# Fitting a nanobody to the strands of a dehydratase subunit

How does a binder grip a surface where greasy side chains lie among polar ones and exposed backbone? It has to cover the former while repaying the latter for any water it displaces. That was the problem posed by a patch of strands and loops on the small subunit of 3-isopropylmalate dehydratase from Heliobacterium modesticaldum. Each effect described here rested on a computed assessment of a predicted structure; nothing was measured.

The target: MEFTGRVWKFGKDIDTDAIIPARYLNTTSPEELAKHCMEDADPSFPQKVRKGDIIVADKNFGCGSSREHAPIAIKAAGVPCVIAKSFARIFFRNAINIGLPIFECPEAVDGIREGDVVQVNADRGVIFNMTTGQTYTAKALPASMQSIIQAGGLMQYVKTRVAEGK

The starting nanobody: QLQLVESGGGLVQAGGSMRLSCAASGTITNYAMGWHRQAPGKQRELVARILSGSTLYDDSVKGRFTISRDNTKNTVYLQMNSLKVEDTAVYYCAAKNVFKPSRGNEFDYWGQGTQVTVSS

Numbering ran sequentially along each chain, with no antibody scheme. Each variant was made from the best design so far, the incumbent, and compared with it.

## Around the target's Phe128 and Met130

We began with V98L. The binder's Val98, in CDR3, rested against target Phe128 and hydrogen-bonded through its backbone to Thr135. Against the incumbent, predicted binding was far worse. The variant could not be placed reliably on the target, which suggested that the longer leucine fitted poorly.

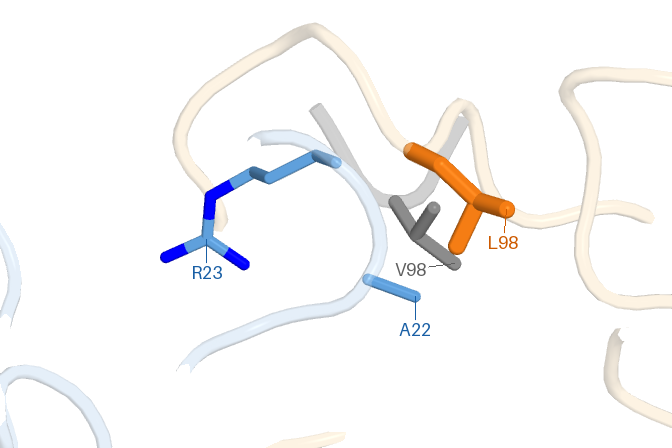
V98L near target Ala22 and Arg23, with the old binder laid onto the new pose, the old side chain gray, the new one orange and target residues blue. In every panel, a dashed line is a polar contact in that particular model; the discussion ignores those that don't recur across predictions.

K96R changed a CDR3 lysine that grazed target Phe128, Gly133 and Thr135. Compared with the incumbent, this binder showed a large loss of predicted affinity. No dependable pose emerged. Since the charge was conserved, arginine's broader head group was a plausible cause.

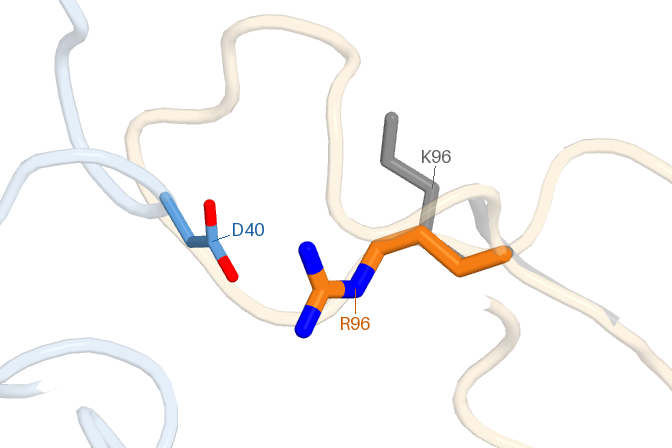
K96R near target Asp40, with the old binder overlaid on the new pose.

T55V replaced a CDR2 threonine that only brushed target Met130. Expected affinity after the change was sharply reduced. The binding position became uncertain, which so light a contact did not explain. The two side chains have similar shapes, so perhaps the hydroxyl had supported the loop.

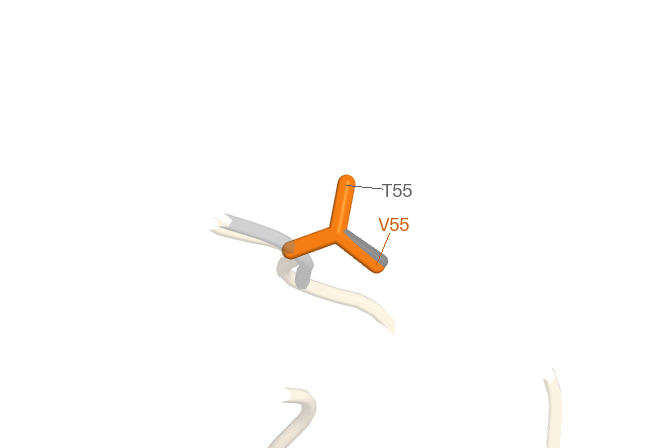
T55V, with the old binder overlaid on the new pose and no target residue close enough to draw.

L56I altered the next residue, which lay against target Val117, Met130 and Thr131. What it did, basically, was leave modelled binding about as it was. Isoleucine kept Val117 and Met130 but lost Thr131, and CDR2 lost hydrogen bonds to target Gln119. New contacts from binder Phe99 to target Asn121 and binder Asn105 to target Gln134 may have compensated.

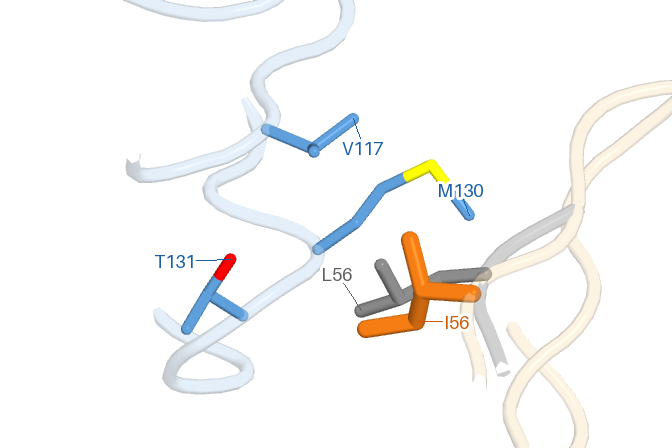
L56I with target Val117, Met130 and Thr131.

## CDR3 along the target's Gln134

S102T added a methyl group to a serine that leaned on target Gln134 and hydrogen-bonded to the backbone of Thr135. The prediction was impaired binding. Threonine stayed against Gln134 but lost the bond, possibly because branching turned its hydroxyl away.

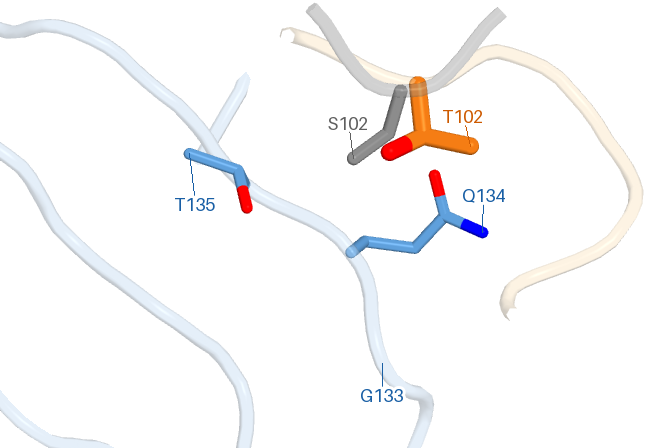
S102T with target Gly133, Gln134 and Thr135.

N105R replaced an asparagine with no consistent partner on the target. Set against the incumbent, computed binding was slightly better, and the change was carried forward. The backbone of Arg105 bonded to target Gln134, while binder Leu51 gained contact with target Met130. A small shift of the loop may therefore have mattered more than the charge.

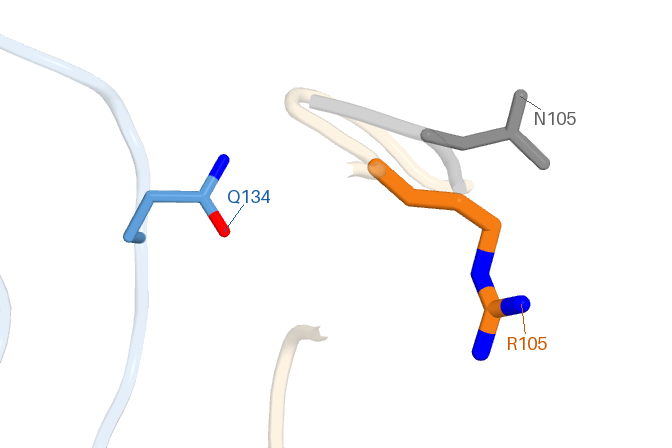
N105R with target Gln134.

## The CDR1 side

A32V enlarged an alanine that sat directly against target Phe128. Relative to the incumbent, the variant showed a steep fall in predicted affinity. It had no trustworthy pose. Most likely, the space beside the ring could not take two more methyl groups.

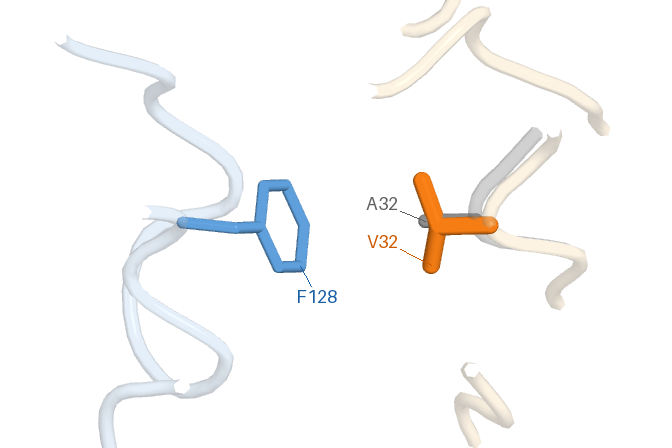
A32V with target Phe128.

N30D put an acid in place of an asparagine that made no lasting target contact. Expected affinity improved, and this variant, carrying N30D+N105R, became the incumbent. Asp30 just reached target Arg124. Opposite charges attract without tight packing, so electrostatics offered a reasonable explanation.

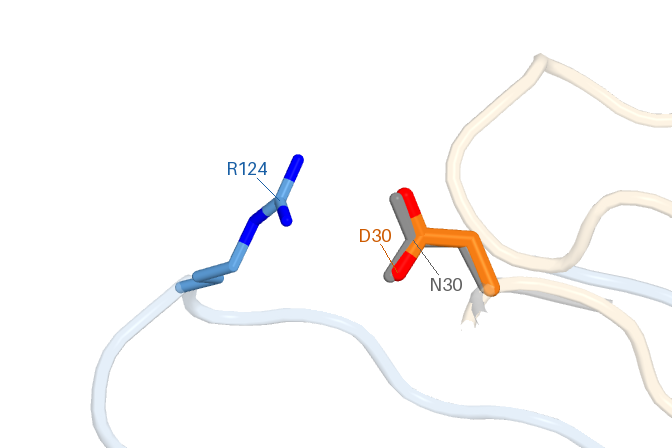
N30D with target Arg124.

## The strands bearing target Gln119 and Thr135

S54L changed a CDR2 serine that nestled against target Thr4 and hydrogen-bonded to both Thr4 and Gln119. Its effect was to reduce predicted binding. Leucine still touched Thr4 but made neither bond, and binder Leu51 lost its hold on Gln119. New hydrogen bonds elsewhere apparently could not make up for the missing hydroxyl.

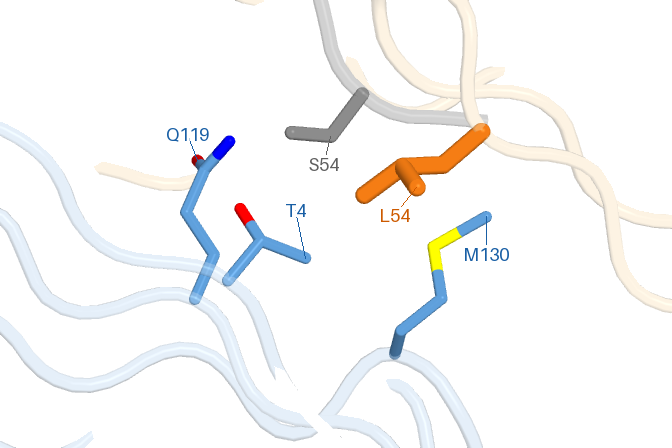
S54L with target Thr4, Gln119 and Met130.

G104S gave a side chain to a CDR3 glycine that skimmed target Gln134. The model returned essentially unaltered binding. Serine made only glancing contact with target Gly133 and Gln134. Nearby, binder Val98 lost its bond to target Thr135, binder Ser102 switched to bonding Thr135 through its own backbone, and binder Lys96 bonded to Gly133, seemingly an even trade.

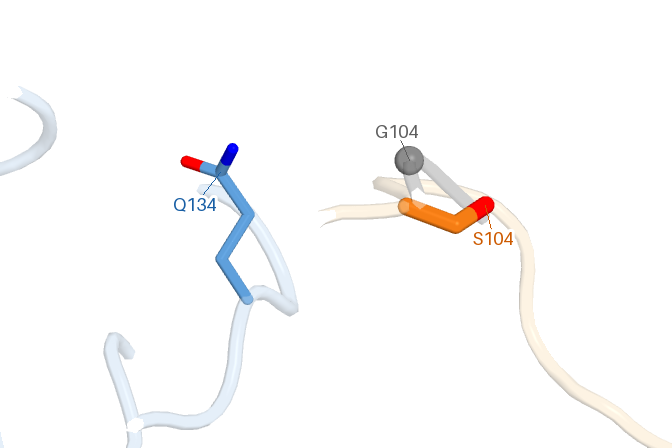
G104S with target Gln134.

L51Q replaced a CDR2 leucine that lay across target Gln119, Phe128 and Met130, its backbone bonded to Gln119. Versus the incumbent, predicted binding was worse. Glutamine kept those contacts, but binder Ser54 lost its bonds to target Thr4 and Gln119. A polar amide probably suited the greasy patch less well and unsettled the loop.

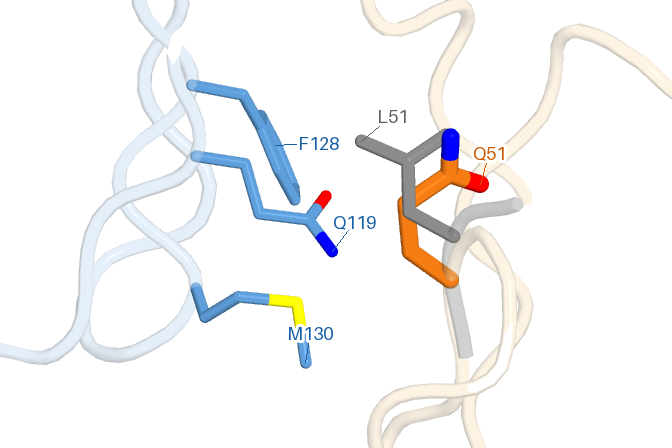
L51Q with target Gln119, Phe128 and Met130.

V98L was then tried on the current incumbent, where the valine touched target Phe128 and its backbone bonded to Thr135. By comparison, the leucine variant showed a large loss of computed affinity. This time a pose was obtained with both interactions intact, although binder Leu51 left target Met130 and binder Lys62 approached the like-charged target Arg6. Those shifts hardly explained the size of the loss, but the two leucine variants together suggested a preference for valine's compact shape.

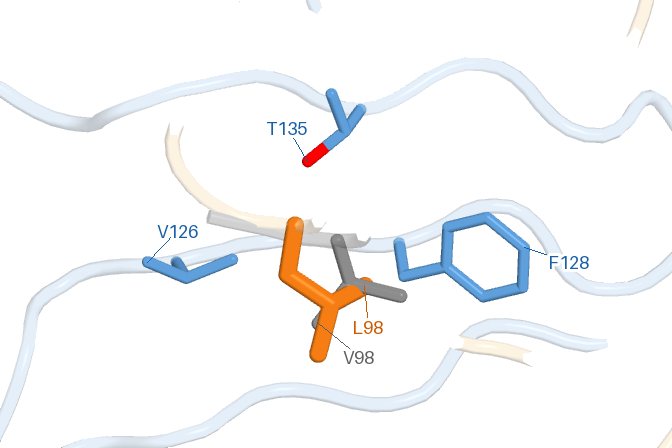
V98L with target Val126, Phe128 and Thr135.

S54G removed the serine side chain that bonded to target Thr4 and Gln119. Predicted affinity afterwards was greatly reduced. Glycine merely grazed these residues and target Met130, and binder Ser102 lost its bond to target Thr135. With both a larger and a smaller replacement losing ground, the hydroxyl looked like the common factor.

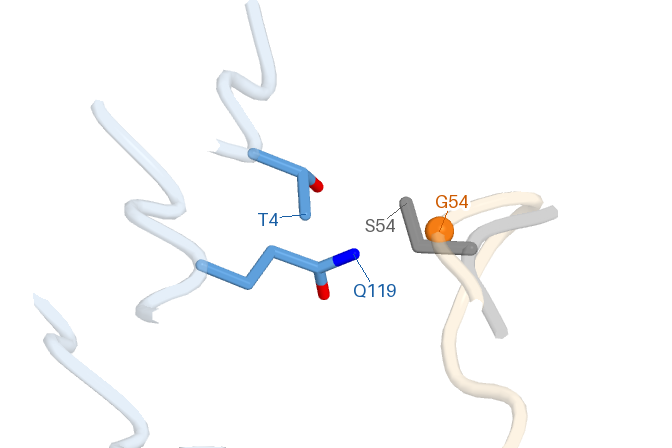
S54G with target Thr4 and Gln119.

## Charged residues at the rim

R105E reversed the charge of a CDR3 arginine that, in this incumbent, only brushed target Gly133 and Gln134. What it did was boost modelled binding slightly, and it was kept. Glutamate made the same faint contacts, leaving the gain unexplained. Arginine and glutamate had each edged out their predecessor, so no simple charge preference fitted.

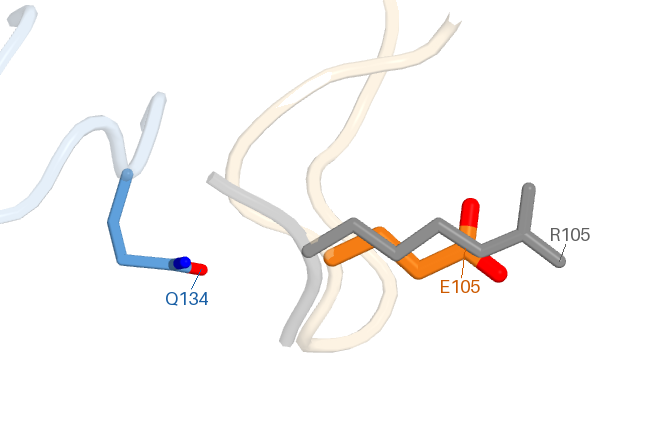
R105E with target Gln134.

R103T replaced another CDR3 arginine, one with no regular target partner. The prediction came back as practically unaltered binding. Threonine found no partner either, and binder Lys62 moved near target Arg6 at no evident cost. Position 103 probably contributed little to the interface.

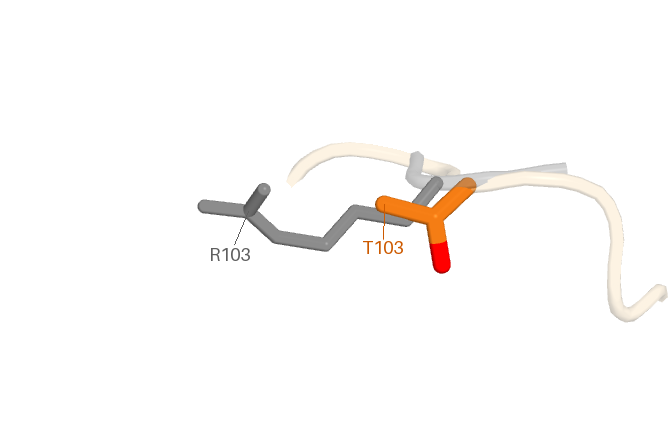
R103T, with no target residue near enough to draw.

D30Q exchanged the CDR1 aspartate that lightly touched target Arg124 for a longer, neutral amide. Against the incumbent, expected binding was far worse. No reliable placement was found. Aspartate had now outperformed both asparagine and glutamine, consistent with a charge attraction, though glutamine's length may also have hurt.

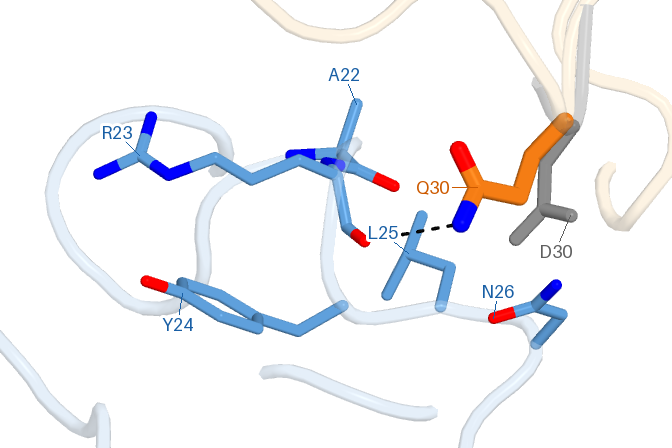
D30Q near target Ala22, Arg23, Tyr24, Leu25 and Asn26, with the old binder overlaid on the new pose.

E106Q neutralized a CDR3 glutamate that rested on target Thr132. Compared with the incumbent, this binder showed no appreciable change in predicted affinity, so glutamate stayed. Glutamine touched target Thr132 and Gly133 and bonded to the Thr132 backbone, while binder Ser52 bonded to target Glu2. Perhaps these bonds only replaced equally good ones to water.

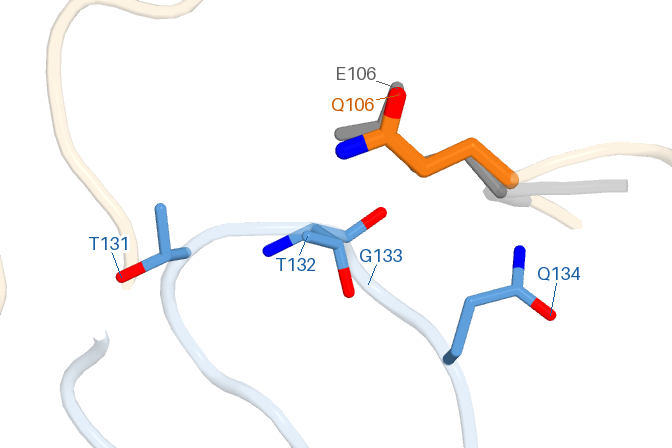
E106Q with target Thr131, Thr132, Gly133 and Gln134.

## The whole interface

The best design carried N30D+N105E, the glutamate having arrived by way of arginine. Its predicted binding was far better than that of the starting nanobody, and its interface was modelled with moderate confidence.

Its sequence: QLQLVESGGGLVQAGGSMRLSCAASGTITDYAMGWHRQAPGKQRELVARILSGSTLYDDSVKGRFTISRDNTKNTVYLQMNSLKVEDTAVYYCAAKNVFKPSRGEEFDYWGQGTQVTVSS

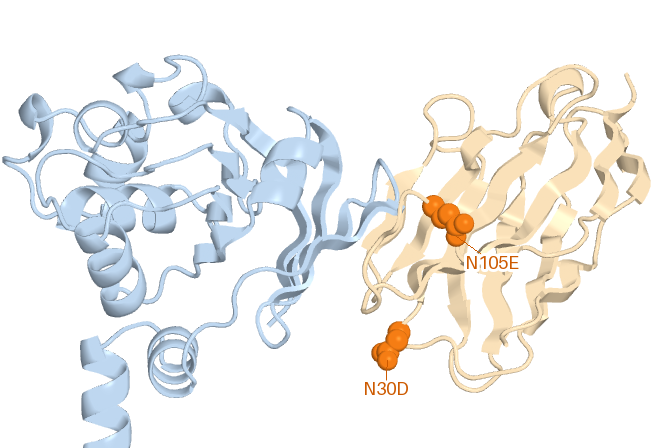
The final complex, with the target pale blue, the binder pale orange and the changed side chains, Asp30 and Glu105, as orange spheres.

So what did this target want? The predictions favored a close-fitting cover over its Phe128, supplied by binder Ala32, Arg49, Leu51 and Val98. Position 32 did best small, 51 nonpolar and 98 compact. Alongside them, binder position 56 accepted leucine or isoleucine against target Val117 and Met130. Binder Arg49 also bonded to the Met130 backbone, and binder Phe99 lay against target Arg124 and Val126, but neither was varied.

Around that core, the predictions favored serine at binder position 54, bonding to target Thr4 and Gln119, and aspartate at 30, near target Arg124. They also preferred the binder's Thr55, Lys96 and Ser102 to close chemical relatives, and leaned slightly toward glutamate at 105. Positions 103, 104 and 106 tolerated the changes tried. The things to avoid, by these predictions, were extra bulk or polarity beside target Phe128, loss of the hydroxyls at binder positions 54 and 55, and a neutral amide at position 30.